User: The target is a MucR family transcriptional regulator from Rhodobacterales.

Target sequence: MSGTGAGDGSGRGLRPRPAVPVETSVTPDYIICLETGRKLVLLRRHLRERLNLTPEEYRRKWGLPPEYPMAAPNYARKRAQIYP

Starting nanobody, numbered sequentially: EVQLVESGGGTVQPGGSLRLSCEVSGTISEIILMGWDRQAPGKQRELVATISDVDITDYADSVKGRFAISRDKDKNTVYLEMNNLKPEDTAVYYCDVYYYLDDSDFATISWGQGTQVTVSS

In silico complex, binder last:
């Protein structure tokens, strides 16, 4: 019921308020989870372990583009240099 | 919860050497990567060297052959040996560590407060 065009009856909106503005949630060194407000290097693992969400479900929930990162950009770059 | 203690910075003449140390302490489940970044006045912070938990290393092109990163697994300490120092190496050097804080649920990064390296010409 709660997912069918009406975010009213259960007290949930279609666009819940994020923990921080989306545009400030990604920095080179960390991502702030919009659900929990946690500063993280590895968002994908946090979503799975704490929230039972896939990256796609998370991006859809918050209206995020497909390129929205699941790991902090600087970490991803450093890891790629070590494991090309 | 996690503390990084940096040492070894200072002022040297061109061609000189310094050894930076960074000891990591606190409640850590697992270290993923360690390394050194630097920031010169008015510049963006740049990567200097990285070492993995299996001792695979990488260096910025500007320091290859002059700098060597290493670590002591028993002490959770990372080192940066800097040789043949040049004025362009002048910067605040930051140790960084990527780690899991608890049951591998939260991966994060911490930095030291930085140590100044000055190569005067």
């Amino acid at each position: 019921m709660s997912g069918t065009g009406a975010g009213d009856g259960s007290g949930r909106g279609l666009r819940p308020r994020p923990a921080v503005p989306v545009e400030t949630s990604v920095t080179p060194d960390y991502i702030i989870c919009l659900e929990t407000g946690r500063k993280l290097v590895l968002l994908r693992r946090h979503l799975r372990e704490r929230l039972n969400l896939t990256p796609e479900e998370y991006r859809r929930k918050w209206g995020l583009p497909p390129e929205y990162p699941m790991a902090a950009p600087n970490y991803a770059r450093k890891r790629a240099q070590i494991y090309p | 919860e996690v503390q990084l203690v940096e040492s070894g910075g200072g002022t040297v003449q061109p061609g000189g050497s310094l050894r930076l140390s960074c000891e990591v302490s606190g409640t850590i489940s697992e270290i993923i990567l360690m390394g050194w970044d630097r920031q010169a006045p008015g510049k963006q912070r740049e990567l200097v060297a990285t070492i993995s938990d299996v001792d695979i290393t990488d260096y910025a092109d500007s320091v290859k052959g002059r700098f060597a990163i290493s670590r002591d697994k028993d002490k959770n300490t990372v080192y940066l040996e800097m040789n043949n120092l040049k004025p362009e190496d002048t910067a605040v050097y930051y140790c960084d560590v990527y780690y899991y804080l608890d049951d591998s649920d939260f991966a994060t990064i911490s930095w030291g407060q930085g140590t100044q390296v000055t190569v005067s010409s």

Model: The structures and outcomes discussed here are computed predictions, with no binding measurements behind them.

User: What does Ile32Leu/Ile56Arg, in the binder's CDR1 and CDR2, do?

Model: The modelled interface improves greatly, making this the running best. Leu32 rests on target Tyr75, as isoleucine did. Arg56 keeps the packing on target Ile82 and Tyr83 and adds a hydrogen bond to the Ile82 backbone, while binder Leu33 gains contact with target Lys78. Arginine's long stem and polar tip may suit this spot, though neither edit is tested alone.

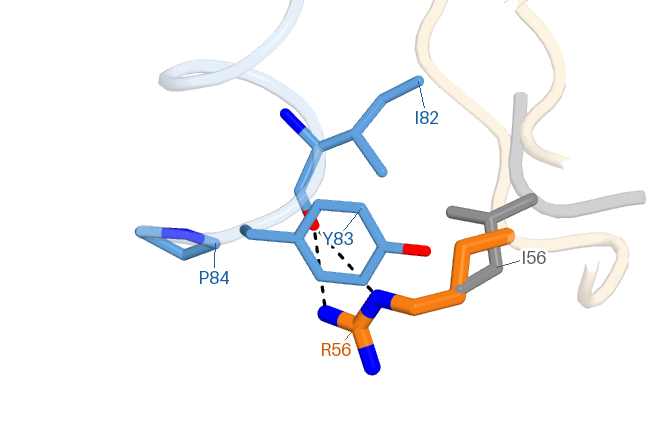
Ile56Arg beside target Ile82, Tyr83 and Pro84, with the old side chain gray, the new one orange and target residues blue. Only one of the repeated predictions is pictured each time, with dashes for its possible hydrogen bonds; the text goes by what most predictions agree on, which may be fewer bonds.

User: And Tyr98Val/Phe106Arg, both in CDR3?

Model: Predicted affinity is far lower, and no reliable pose emerges. Tyr98 lay against target Val41, Tyr75 and Lys78, hydrogen-bonding to the lysine; valine probably cannot span them. Phe106 touched target Arg38, Leu40, His46 and Arg50, where another positive charge would plausibly be repelled.

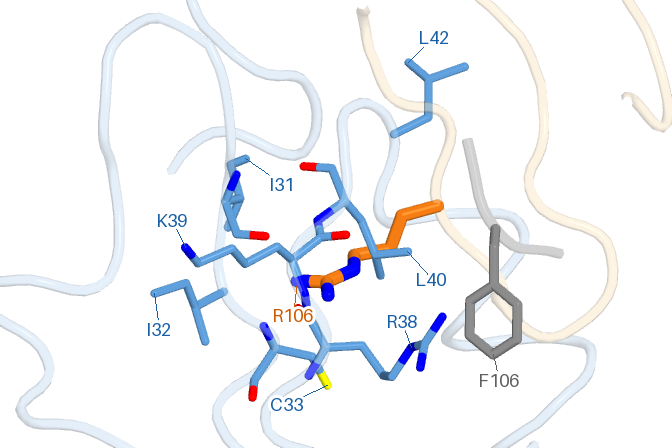
Phe106Arg overlaid on the earlier pose, near target Arg38, Lys39, Leu40 and Leu42.

User: How does Ser104Met/Ile109Gly, also in CDR3, fare?

Model: It underperforms badly in silico, with no dependable placement on the target. Ser104 made a backbone hydrogen bond to target Arg45, which methionine could in principle keep. Glycine removes the side chain that covered target Val41 and loosens the loop, making it the likelier culprit.

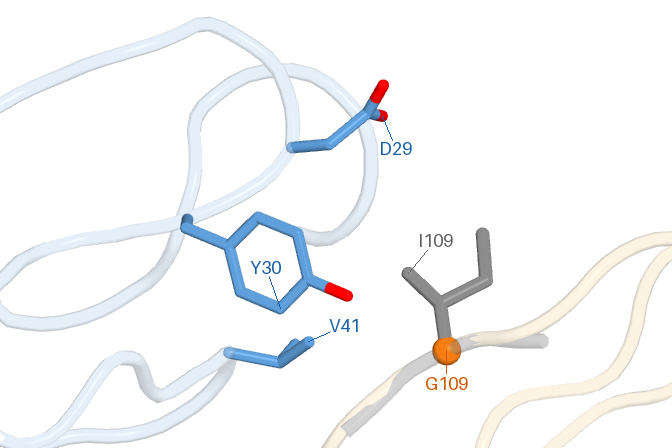
Ile109Gly overlaid on the earlier pose, with target Asp29, Tyr30 and Val41.

User: What about Asp58His/Thr108Leu, in CDR2 and CDR3?

Model: This candidate is superior by the score and becomes the running best. His58 sits against target Gln81, as aspartate did. Thr108 grazed target Val41, and Leu108 brushes both Val41 and Lys39. Such small contact changes do not clearly explain the gain.

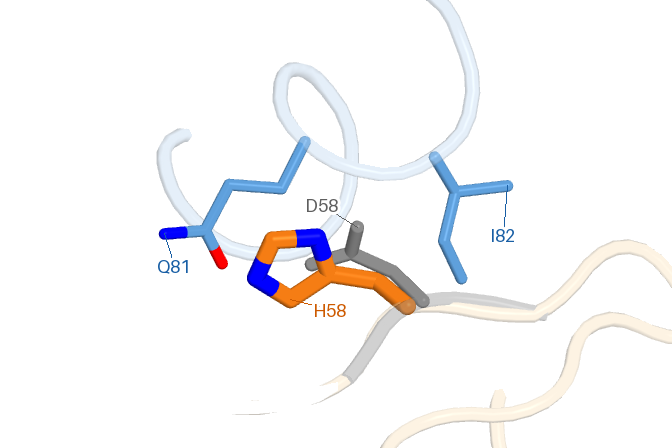
Asp58His next to target Gln81 and Ile82.

User: With those carried forward, what happens with Asp53Met/Tyr98Ile?

Model: The calculation strongly disfavors it. In CDR2, Asp53 only skimmed target Tyr83, and methionine finds no stable partner. Ile98 still meets target Val41 and Tyr75 but loses both the packing and the hydrogen bond with Lys78, which binder Leu33 also leaves. Uncovering that lysine may be the main cost.

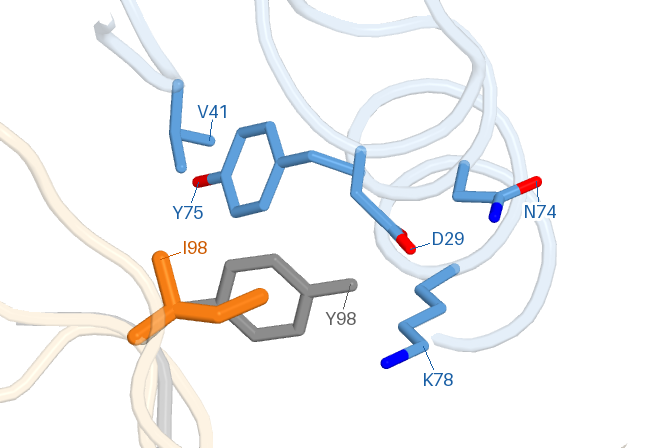
Tyr98Ile among target Val41, Asn74, Tyr75 and Lys78.

User: What comes of Glu30Asn/Leu33Phe in CDR1?

Model: The modelled interface deteriorates sharply. Neutral Asn30 gives up the salt bridge to target Arg45. Phe33 keeps target Tyr75 but trades Lys78 for Arg79, Ile82 and Tyr83, while binder Leu32 and Ser52 lose their packing. New contacts from binder His58 and Tyr100 do not compensate. The larger ring may displace its neighbors, and the lost charge could matter too.

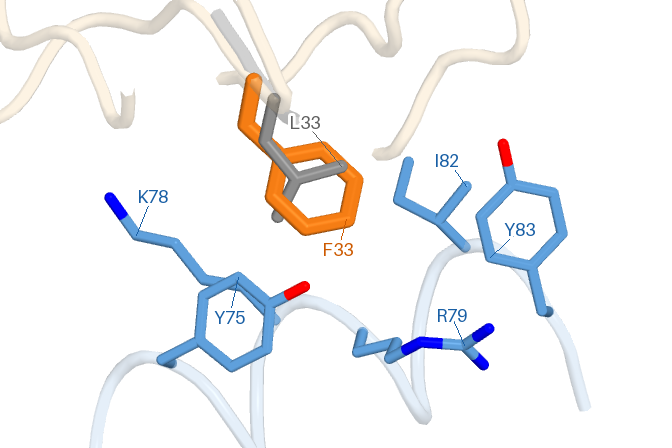
Leu33Phe with target Tyr75, Lys78, Arg79, Ile82 and Tyr83.

User: How does Arg56Tyr/His58Thr in CDR2 compare?

Model: It is much inferior by the score. Tyr56 holds target Ile82 but lets go of Tyr83, while Thr58 keeps Gln81 and adds Ile82. Binder Thr50 and Ser52 lose contacts in this region as Leu32 and Leu33 gain others, suggesting that the loops settle into a poorer fit.

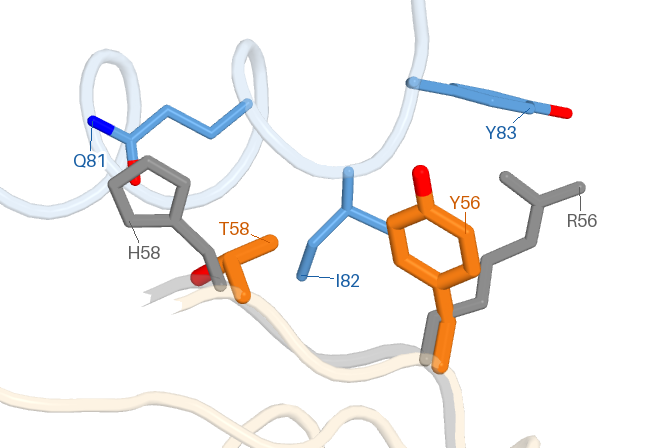
Arg56Tyr/His58Thr facing target Gln81, Ile82 and Tyr83.

User: And Arg56Phe/Tyr98Gln?

Model: Predicted affinity falls a long way, and the pose is too uncertain to read. Arg56 lay on target Ile82 and Tyr83, and Tyr98 on Val41, Tyr75 and Lys78. Phenylalanine lacks arginine's flexibility and charge, and glutamine lacks tyrosine's broad face, so both patches may suffer.

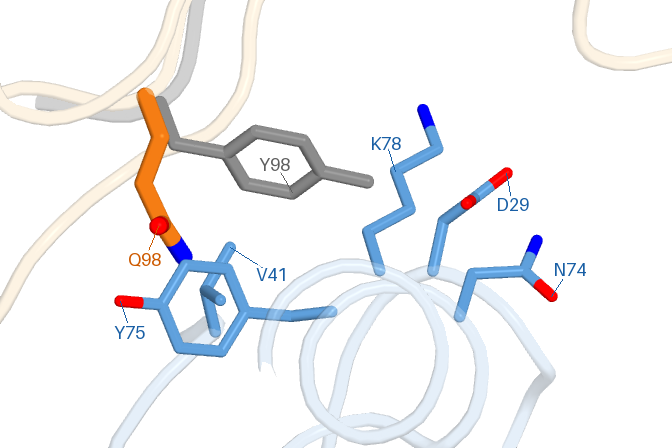
Tyr98Gln overlaid on the earlier pose, near target Val41, Tyr75 and Lys78.

User: What is the effect of Asp53Asn/Asp105Glu, in CDR2 and CDR3?

Model: It is disfavored by the calculation. Position 53 stays on the fringe of target Tyr83. Asp105 fitted against target Arg45, His46 and Glu49, with a hydrogen bond to His46. The longer glutamate instead forms a salt bridge with target Arg50 but brings its charge close to Glu49, a repulsion that may outweigh the gain.

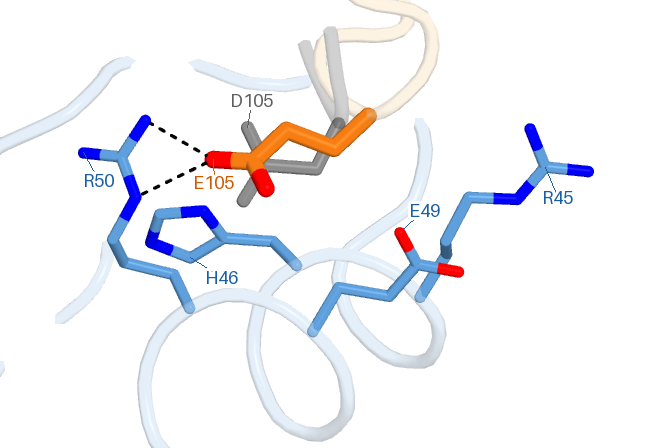
Asp105Glu amid target Arg45, His46, Glu49 and Arg50.

User: What does Ser104Gly/Phe106Thr do in CDR3?

Model: It outperforms the running best in silico and takes its place. Ser104 had only a glancing contact with target Arg45, whereas Gly104 makes a backbone hydrogen bond to it. Thr106 keeps the packing on target Leu40 and hydrogen-bonds to Arg38, which phenylalanine merely leaned on. Binder Asp103 gains a salt bridge to target Arg50, and Asp105 shifts from target His46 toward Arg50. Together, the smaller residues may let the loop fit this basic patch better.

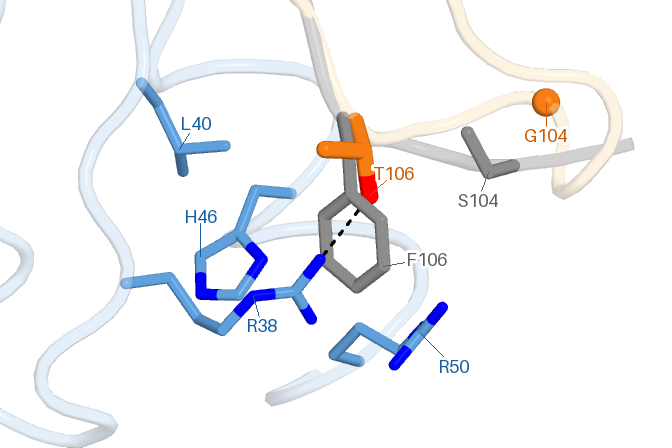
Ser104Gly/Phe106Thr with target Arg38, Leu40, His46 and Arg50.

User: From that design, how does Arg56His/Asp103Thr do?

Model: Predicted affinity is lower. His56 retains the packing on target Ile82 and Tyr83, but Thr103 cannot replace the salt bridge to target Arg50, and binder Asp105 stops packing there too. The weakened hold on Arg50 is the most visible explanation.

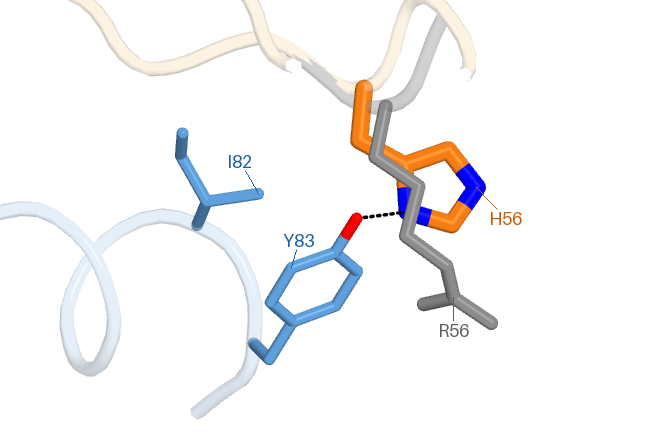
Arg56His beside target Ile82 and Tyr83.

User: What about His58Ser/Gly104Gln?

Model: The calculation rates it about level, so the running best stays. Ser58 still touches target Gln81, Gln104 preserves the backbone hydrogen bond to target Arg45, and binder framework residue Leu47 picks up target Lys78. Neither histidine nor glycine appears essential here.

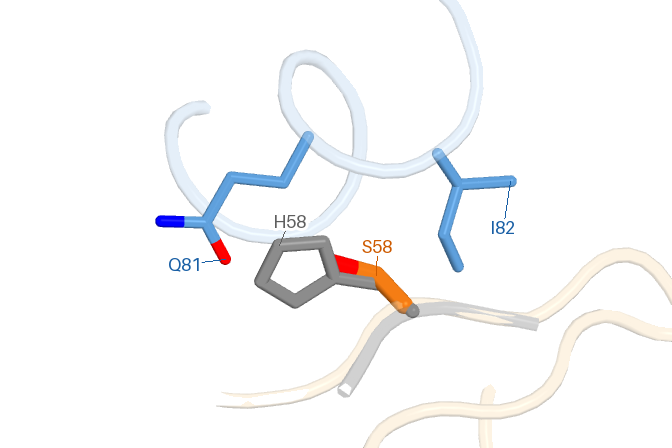
His58Ser near target Gln81 and Ile82.

User: And Tyr98Asp/Ala107Thr?

Model: This candidate is far inferior by the score and has no trustworthy pose. Aspartate puts a short, charged group where tyrosine covered target Val41, Tyr75 and Lys78. Ala107 paired backbone to backbone with Val41 and touched target Leu42, a fit that branched threonine might crowd.

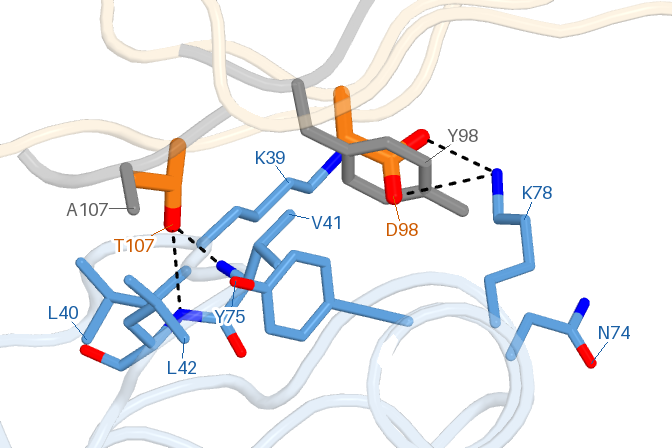
Tyr98Asp/Ala107Thr with target Val41, Leu42, Tyr75 and Lys78.

User: How does Tyr98Ile/Ile109Val turn out?

Model: It underperforms in silico. Val109 keeps isoleucine's contact with target Val41, but Ile98 reaches only Tyr75, losing Val41 and Lys78. This again suggests that hydrophobicity at 98 is insufficient without the ring's reach.

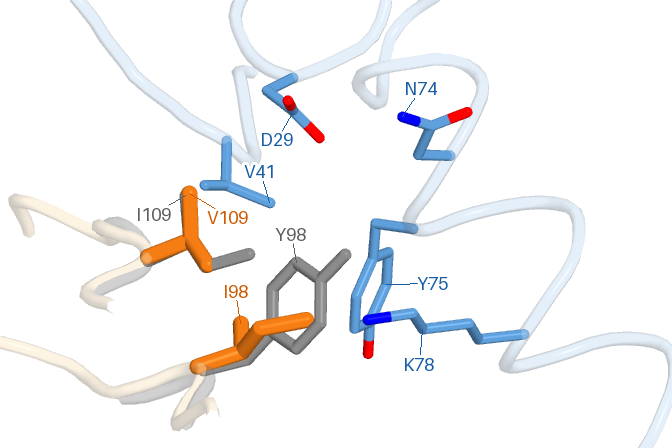
Tyr98Ile/Ile109Val around target Val41, Tyr75 and Lys78.

User: What happens with Arg56Tyr/Tyr100Arg?

Model: The modelled interface deteriorates greatly. Tyr56 maintains contact with target Ile82 and Tyr83. In CDR3, Tyr100 lay on target Leu42 and Arg45; arginine loses Leu42 and sets a positive charge beside Arg45, whose salt bridge with binder Glu30 disappears. Repulsion is a likely contributor.

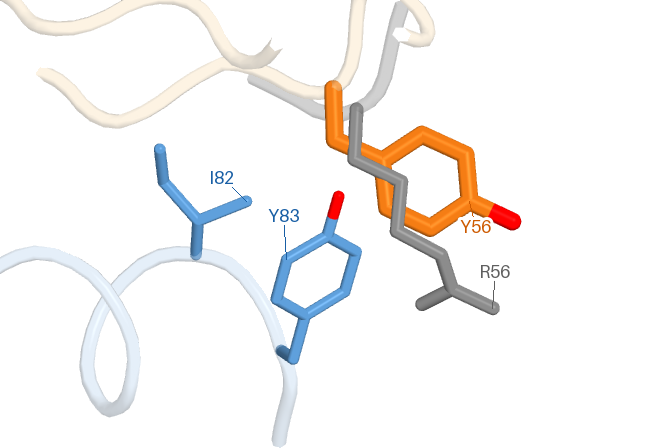
Arg56Tyr against target Ile82 and Tyr83.

User: And Asp105Glu/Ala107Val?

Model: Predicted affinity is much lower. Glu105 again approaches the like charge of target Glu49, and loses aspartate's packing on Arg45 and salt bridge to Arg50. Val107 keeps the backbone bond to target Val41 and the Leu42 contact, and adds packing on Val41. However, binder Glu30 and Asp103 lose their salt bridges and Tyr100 leaves Leu42, suggesting that the extra bulk shifts the loop.

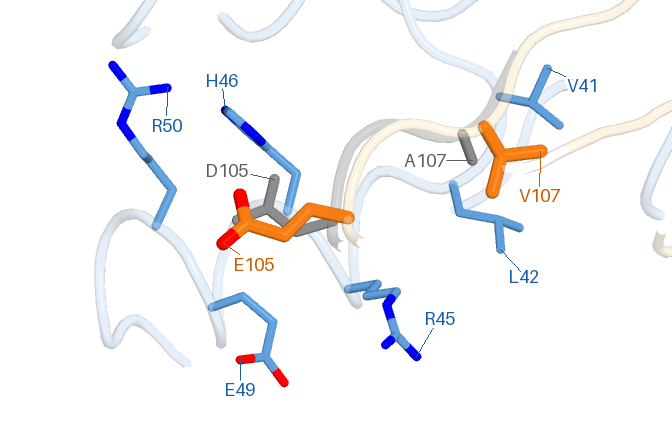
Asp105Glu/Ala107Val with target Val41, Leu42, Arg45, Glu49 and Arg50.

User: Which design is best overall, and what does this target want?

Model: The best carries Ile32Leu/Ile56Arg/Asp58His/Ser104Gly/Phe106Thr/Thr108Leu. It is far superior to the start by the score, with a confidently predicted interface.

Final sequence: EVQLVESGGGTVQPGGSLRLSCEVSGTISEILLMGWDRQAPGKQRELVATISDVDRTHYADSVKGRFAISRDKDKNTVYLEMNNLKPEDTAVYYCDVYYYLDDGDTALISWGQGTQVTVSS

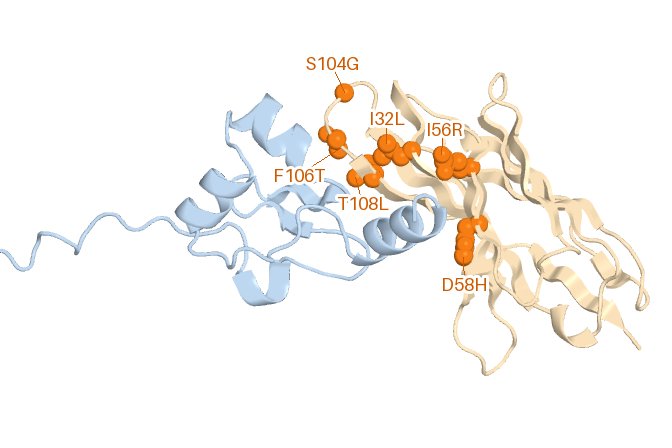
The whole final complex, with the target pale blue, the binder pale orange and side chains that differ from the start as orange spheres.

Because edits came in pairs, preferences at single positions are inferences. The predictions favor covering target Val41, Tyr75 and Lys78 with binder Tyr98, supported by leucines at 32 and 33, Ile109 and a salt bridge from Asp96 to Lys78. Binder Arg56, with Thr50 and Ser52, suits the patch at target Ile82 and Tyr83. Small Ala107 pairs with the backbone of target Val41, and Tyr100 covers Leu42 and Arg45.

The target's arginines call for acidic or polar partners: binder Glu30 for Arg45, Asp103 and Asp105 for Arg50, and Thr106 for Arg38. Binder positions 58 and 104 allow some variety.

The predictions disfavor candidates that shrink Tyr98, strip the side chain at 109, replace Arg56 with a ring, enlarge 33 or 107, neutralize 30 or 103, put arginine at 100 or 106, or lengthen Asp105 toward target Glu49.